# Designing a minibinder against Tai4

The target is Tai4, a type VI secretion system amidase immunity protein from Neisseria.

Target sequence: MKQMLSIFLLLAIYILPAHAQQDSLLERRKLLQNWGFSHCLYHFGEGKWLKEDVGAASGVYFQAGGHQAPAYQAIKKFINNAMINSKETDSQNNKLIFYKCLKIYNSNEYKRMIKKMDKYS

Starting minibinder: QLDVPLEELSPAQRKYLLQFYRLGFGDDDEAEAALSDDDDSDDSEEEIEAKIEKAYEFFKAAQGVLQ

All structures and binding effects described here are computed, and none has been measured.

## p.Phe25Tyr

Q: What does p.Phe25Tyr do in the binder's first helix?

A: Predicted affinity decreases relative to the parent, meaning the best design so far, which stays in place until a mutant beats it. Phe25 rests against target Tyr42 and Gly55, whereas the mutant cannot be placed reliably on the target. The added hydroxyl may be hard to accommodate where a plain ring fits.

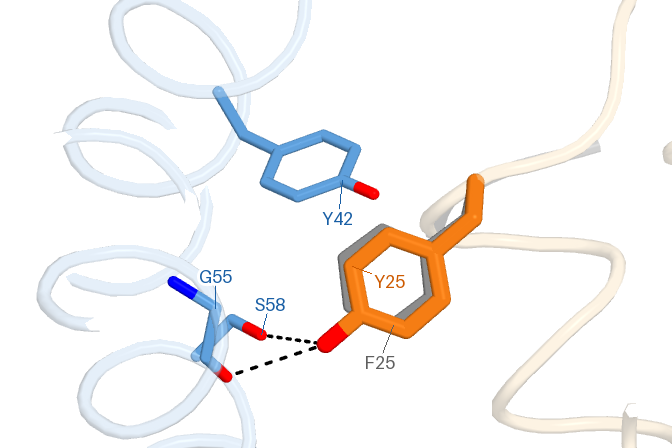
p.Phe25Tyr beside target Tyr42, Gly55 and Ser58, with the old side chain gray, the new one orange and target residues blue. Throughout, dashed lines are the polar contacts of just the one model drawn; some don't hold up in repeat predictions, and the text doesn't count them.

## p.Tyr16Phe

Q: How does p.Tyr16Phe, earlier in that helix, fare?

A: The mutant is predicted to bind worse. Tyr16 lies against target Phe62, and without its hydroxyl the binding arrangement becomes uncertain. Phenylalanine keeps the aromatic ring, so this contact does not explain the loss.

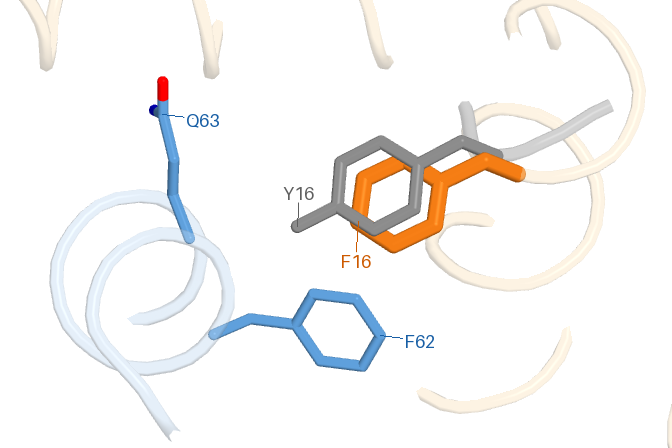
p.Tyr16Phe with target Phe62 and Gln63.

## p.Leu23Met/p.Leu66Tyr

Q: What comes of p.Leu23Met/p.Leu66Tyr, in the first and third helices?

A: The pair is computed to be unfavorable. Binder Leu23 nestles among target Phe62, Ala69 and Tyr72 while its backbone hydrogen-bonds to Lys76, and binder Leu66 meets target Gln63. The mutant yields no dependable complex. Either flexible methionine or bulky tyrosine could disturb the fit.

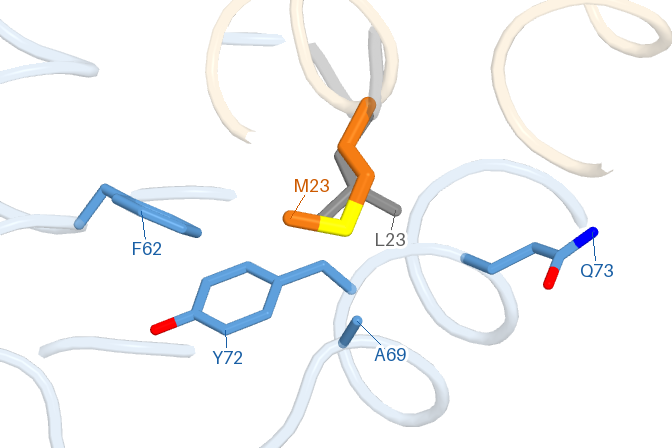
p.Leu23Met with target Phe62, Ala69, Tyr72 and Gln73.

## p.Phe59Trp

Q: What happens with p.Phe59Trp in the third helix?

A: Predicted affinity decreases. Binder Phe59 covers target Gly59, Phe62 and Gln63. With the larger ring in this parent, the model settles on no trustworthy placement, leaving no new contacts to explain the result.

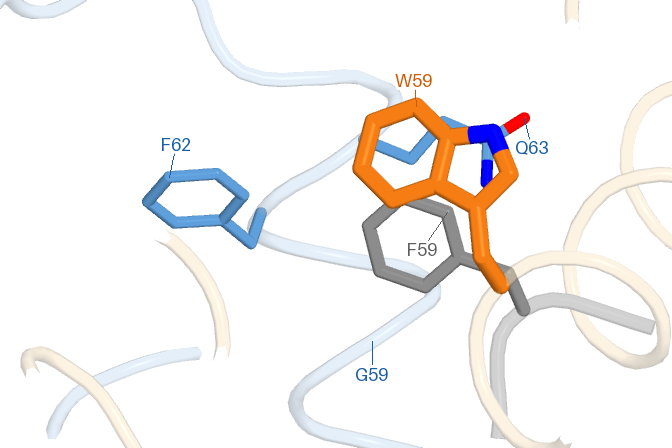
p.Phe59Trp with target Gly59, Phe62 and Gln63.

## p.Phe25His/p.Leu35Tyr

Q: How does p.Phe25His/p.Leu35Tyr, in the first and second helices, compare?

A: It is predicted to bind worse, and its position on the target is unresolved. The changes replace Phe25, beside target Tyr42 and Gly55, and Leu35, against target Ala69, Pro70 and Gln73. Both bring polar groups into hydrophobic contacts, a plausible cost that cannot be assigned to either alone.

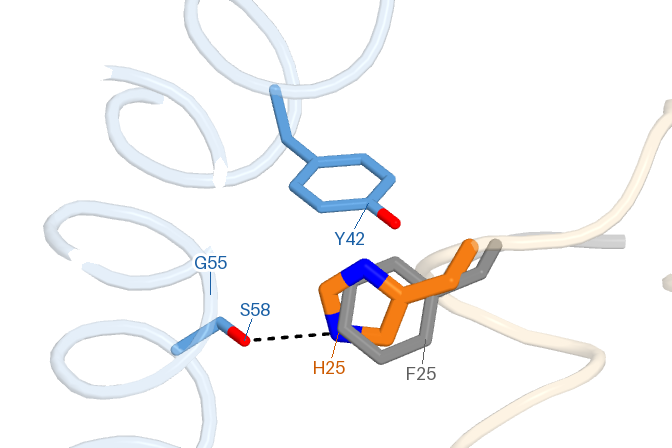
p.Phe25His with target Tyr42, Gly55 and Ser58.

## p.Phe59Met/p.Leu66Ala

Q: What is the effect of p.Phe59Met/p.Leu66Ala in the third helix?

A: Predicted affinity is about the same, so the parent stays. Met59 keeps phenylalanine's contacts with target Gly59, Phe62 and Gln63. Short Ala66 loses leucine's hold on target Gln63, while binder Ala62 gains contact with target Gly59. An aromatic ring at binder position 59 seems dispensable in this combination.

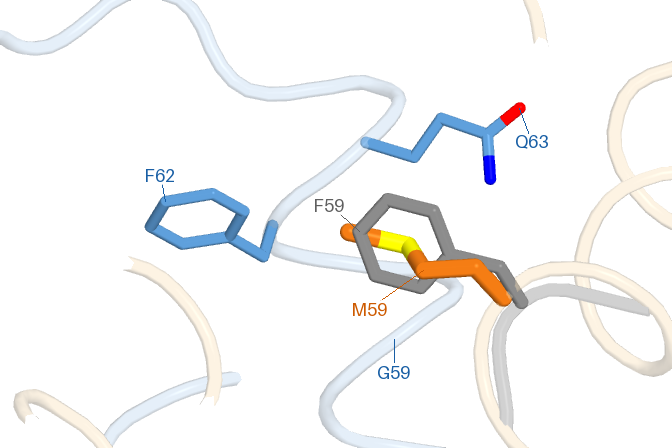
p.Phe59Met with target Gly59, Phe62 and Gln63.

## p.Glu32Asp

Q: Where does p.Glu32Asp, in the second helix, leave the design?

A: The change is computed to be roughly neutral and is not kept. Asp32 retains glutamate's hydrogen bond to target Gln73 and adds a salt bridge to Lys77, while binder Leu23 also reaches Gln73. The extra charge pair may count for little because water competes for surface charges.

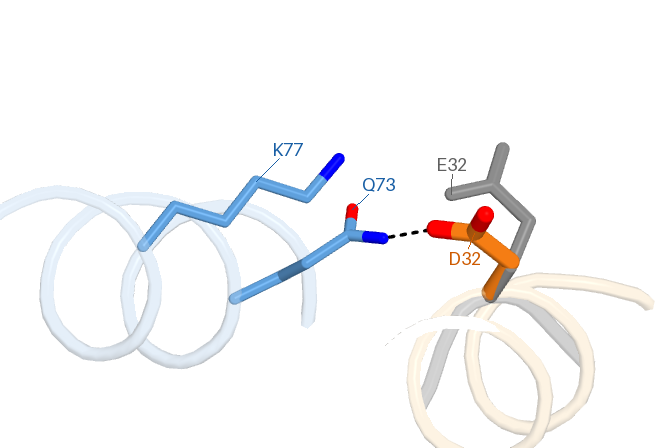
p.Glu32Asp with target Gln73 and Lys77.

## p.Leu23Pro

Q: What follows from p.Leu23Pro in the first helix?

A: Predicted affinity decreases. Leucine supplies hydrophobic contact with target Phe62, Ala69 and Tyr72 and a backbone bond to Lys76, but the mutant has no reliable docked structure. Proline has less reach and lacks a backbone NH, so it may both lose contact and distort the helix.

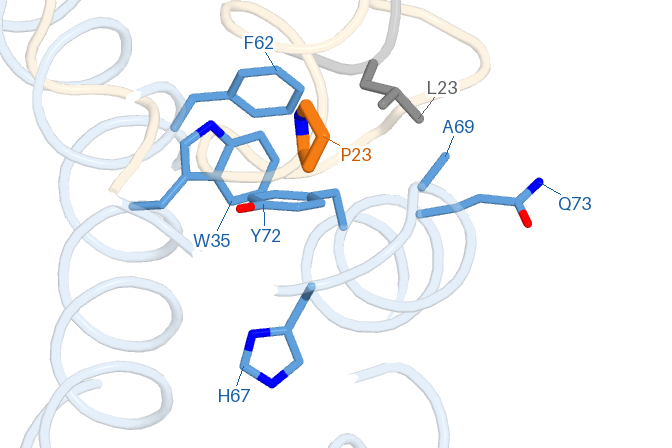
p.Leu23Pro laid onto the earlier design's pose, with target Trp35, Phe62, His67, Ala69, Tyr72 and Gln73.

## p.Ala31Gly

Q: What does p.Ala31Gly do in the second helix?

A: Predicted affinity increases, and this mutant becomes the parent. Ala31 presses against target Lys76, while glycine only grazes Lys76 and Gln73. Binder Asp27 and Asp28 gain backbone hydrogen bonds to target Lys76 and Gln73, respectively, and binder Leu23 meets Gln73. Removing the methyl group probably lets the neighboring backbone settle closer.

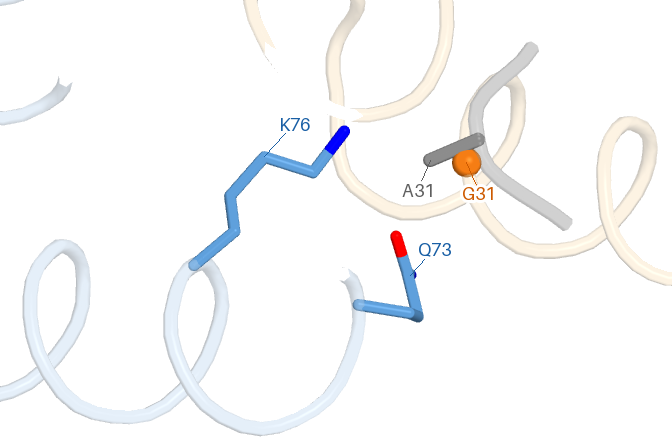
p.Ala31Gly with target Gln73 and Lys76.

## p.Gly24Val

Q: How does p.Gly24Val fare in the first helix?

A: The mutant is predicted to bind far worse. Gly24 makes a backbone hydrogen bond to target His39, and with valine no convincing complex emerges. A side chain here may obstruct that close approach or disfavor a backbone shape that glycine adopts easily.

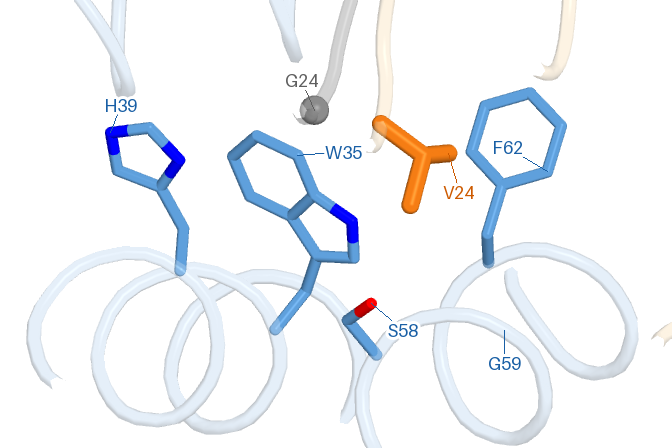
p.Gly24Val with target Trp35, His39, Ser58, Gly59 and Phe62.

## p.Phe59Trp/p.Gly64Ala

Q: What comes of p.Phe59Trp/p.Gly64Ala in the third helix?

A: The pair is computed to be strongly favorable, and both changes join the parent. Phe59 in the outgoing parent touches target Gly59 and Gln63; Trp59 lies against Phe62 and Gln63, with a backbone hydrogen bond to the latter. Binder Ala62 and Leu66 gain target Gly59 and Val60, respectively, while binder Tyr16, Phe20 and Leu23 lose target Phe62, Ser58 and Tyr72, respectively.

Neither residue at binder position 64 makes lasting contact, but alanine may steady the helix. Tryptophan alone was unfavorable before Gly31 arrived, so context appears to matter, and neither change can take sole credit.

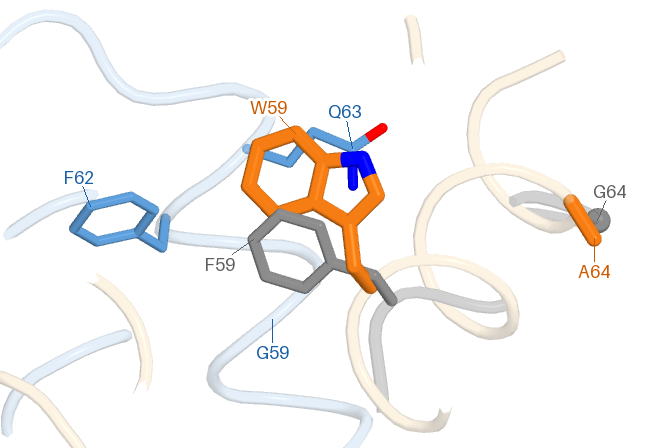
p.Phe59Trp/p.Gly64Ala with target Gly59, Phe62 and Gln63.

## p.Gly24Asp

Q: What happens with p.Gly24Asp in the first helix?

A: Predicted affinity decreases. Aspartate hydrogen-bonds to target Trp35 and Ser58, but glycine's backbone bond to His39 disappears. Binder Phe58 also loses target Tyr42 and Glu52, and binder Ala62 shifts from target Gly59 to Gln63, which gains a backbone bond from the binder's own Gln63. The new bonds apparently fail to repay the disrupted fit.

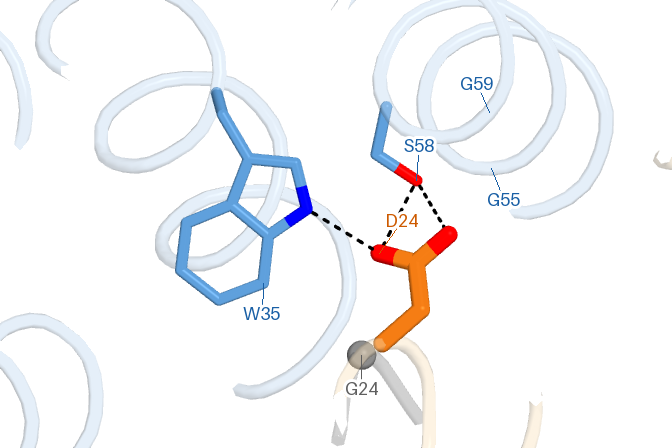
p.Gly24Asp with target Trp35, Gly55, Ser58 and Gly59.

## p.Ala62Gly

Q: How does p.Ala62Gly, in the third helix, compare?

A: It is predicted to bind better and becomes the parent. Alanine sits against target Gly59 and Val60, whereas glycine lightly brushes these, Ala56 and Gln63. Binder Ala61 takes over contact with target Ala56 from binder Phe58, and binder Phe25 gains target Ser58. Although glycine usually weakens helices, its small size may let the two surfaces nest better.

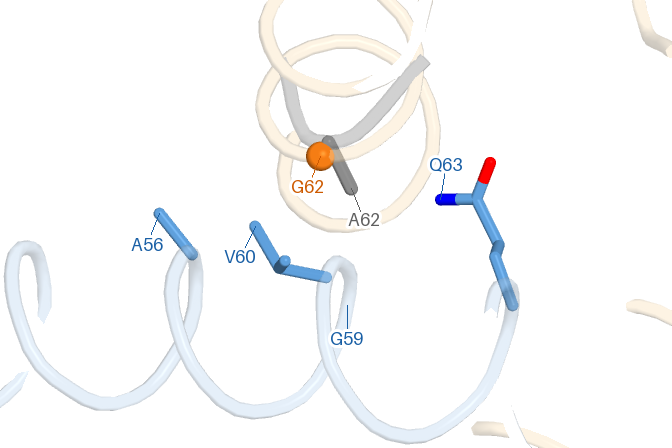
p.Ala62Gly with target Ala56, Gly59, Val60 and Gln63.

## p.Gly24Ile/p.Phe25Leu

Q: What is the effect of p.Gly24Ile/p.Phe25Leu in the first helix?

A: The pair is computed to be unfavorable. Ile24 trades the bond to target His39 for contact with Trp35, Phe62 and Tyr72. Leu25 keeps target Tyr42 but loses Gly55 and Ser58. Binder Phe20 and Leu23 lose target Gly59 and Phe62, respectively, despite some gains elsewhere. Either change could be responsible.

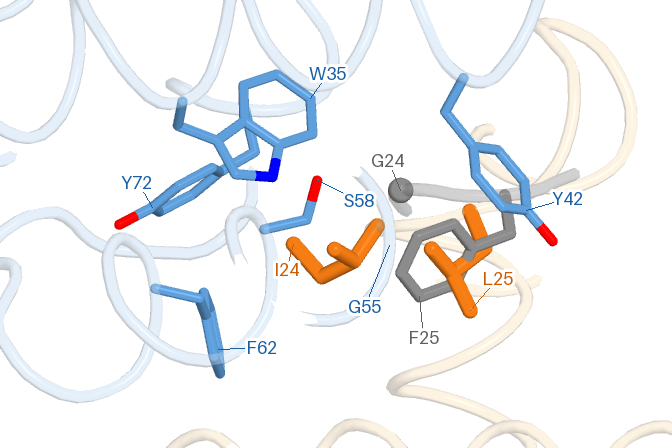
p.Gly24Ile/p.Phe25Leu with target Trp35, Tyr42, Gly55, Ser58, Phe62 and Tyr72.

## p.Gly24Ile/p.Lys54Glu

Q: What follows from p.Gly24Ile/p.Lys54Glu, in the first and third helices?

A: Predicted affinity decreases sharply. Ile24 again meets target Trp35, Phe62 and Tyr72 at the expense of the His39 bond. The charge reversal at binder position 54 replaces a salt bridge to target Glu52 with a hydrogen bond to Tyr42. Losing both original polar links may be especially costly.

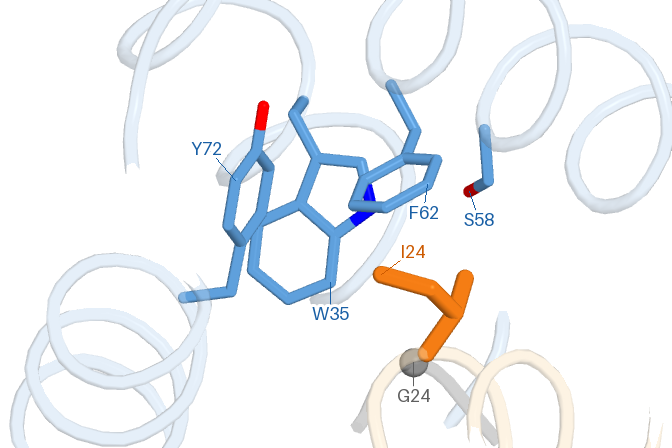
p.Gly24Ile with target Trp35, Ser58, Phe62 and Tyr72.

## p.Gln63Phe

Q: What does p.Gln63Phe do in the binder's third helix?

A: The mutant is predicted to bind much worse. The binder's glutamine only skims target Gln63, while phenylalanine makes a backbone hydrogen bond to it. Binder Glu57 also moves away from the similarly charged target Glu52. These seemingly helpful shifts do not explain the loss.

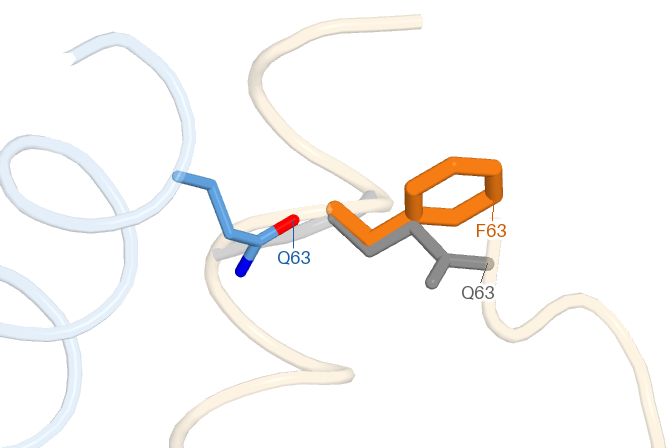
p.Gln63Phe with target Gln63.

## p.Gly24Ile

Q: How does p.Gly24Ile fare by itself?

A: Predicted affinity decreases. Isoleucine reaches target Trp35, Phe62 and Tyr72 but forfeits the His39 bond. Binder Leu23 moves from target Phe62 to Tyr72 and binder Phe58 gains target Ala56, while binder Phe20 and Asp28 lose target Gly59 and Lys77, respectively. Together with valine and aspartate, this suggests that a side chain here disturbs the fit whatever its chemistry.

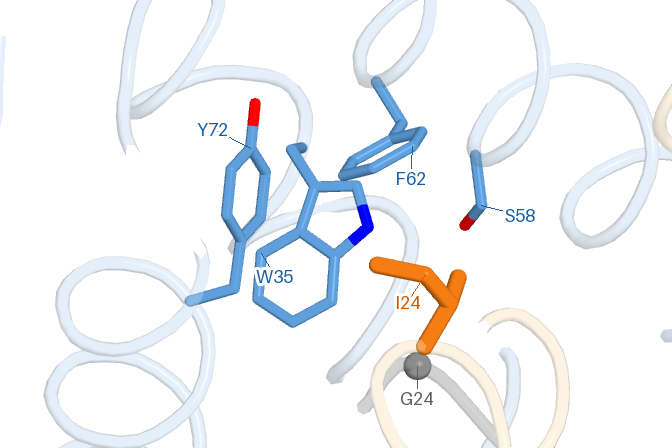
p.Gly24Ile with target Trp35, Ser58, Phe62 and Tyr72.

## p.Glu57Lys

Q: What comes of p.Glu57Lys in the third helix?

A: The change is computed to be about neutral and is not kept. Lys57 turns a potentially repulsive approach to target Glu52 into a salt bridge, but binder Lys54 loses its own bridge to that residue. One lysine seems simply to replace the other.

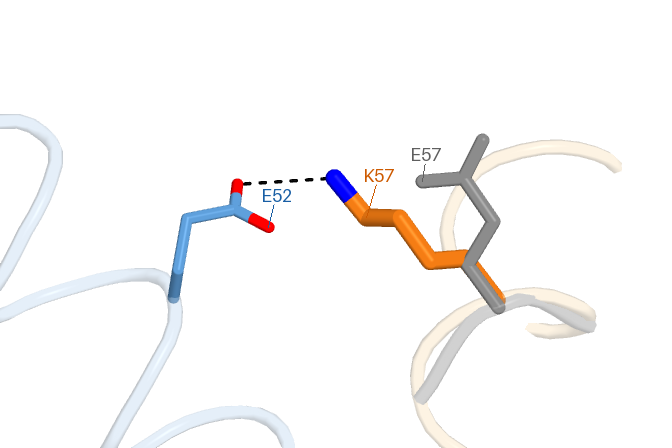
p.Glu57Lys with target Glu52.

## p.Lys54Glu

Q: What happens with p.Lys54Glu alone?

A: Predicted affinity is essentially unchanged, and the parent stays. Glu54 exchanges the salt bridge with target Glu52 for a hydrogen bond to Tyr42, and binder Glu57 no longer sits near Glu52. These effects may cancel. The steep decline alongside p.Gly24Ile therefore seems to depend on the combination.

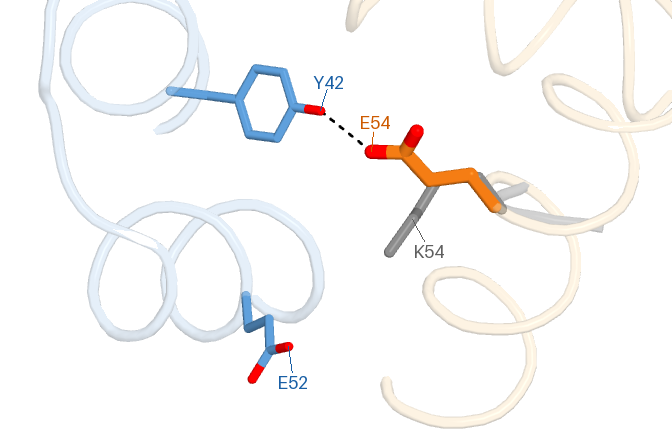
p.Lys54Glu with target Tyr42 and Glu52.

## The resulting design

The best design carries p.Ala31Gly/p.Phe59Trp/p.Ala62Gly/p.Gly64Ala. It is predicted to bind far better than the starting minibinder, with a confidently modelled interface.

Final sequence: QLDVPLEELSPAQRKYLLQFYRLGFGDDDEGEAALSDDDDSDDSEEEIEAKIEKAYEFWKAGQAVLQ

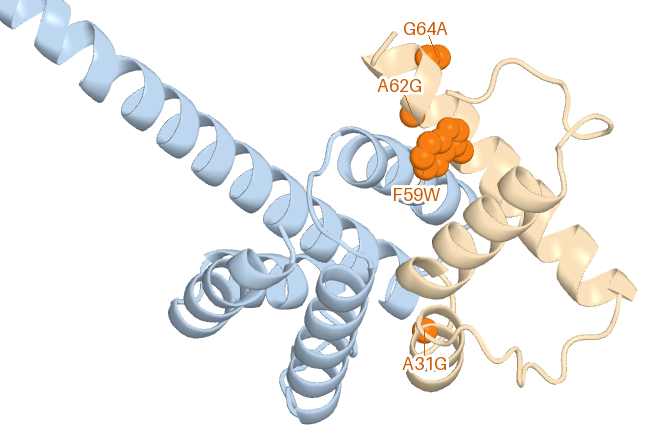
The whole final complex, with the target pale blue, the binder pale orange and side chains that differ from the start as orange spheres.

## What Tai4 wants from a binder

The predictions favor hydrophobic side chains over the target's helical face. Binder Phe20, Leu23 and Trp59 gather around target Phe62, binder Phe25 and Phe58 meet target Tyr42 and Gly55, and binder Leu35 covers target Ala69, Pro70 and Gln73. Binder Val65 and Leu66 add contact with target Val60. Tryptophan at binder position 59 is favored only as tested with Ala64 and Gly31.

They also favor glycine at binder positions 24, 31 and 62, apparently to allow a close approach. Backbone hydrogen bonds tie binder Gly24 to target His39 and the binder's loop region to target Lys76. Either acidic residue suits binder position 32, near target Gln73 and Lys77, while single charge reversals near target Glu52 bring no computed gain.

The predictions argue against a side chain at binder position 24, proline at 23, tyrosine at 25 and phenylalanine at 16 or 63. Added contacts alone are a poor guide: here, predicted affinity can fall as contacts appear and rise when a methyl group is removed.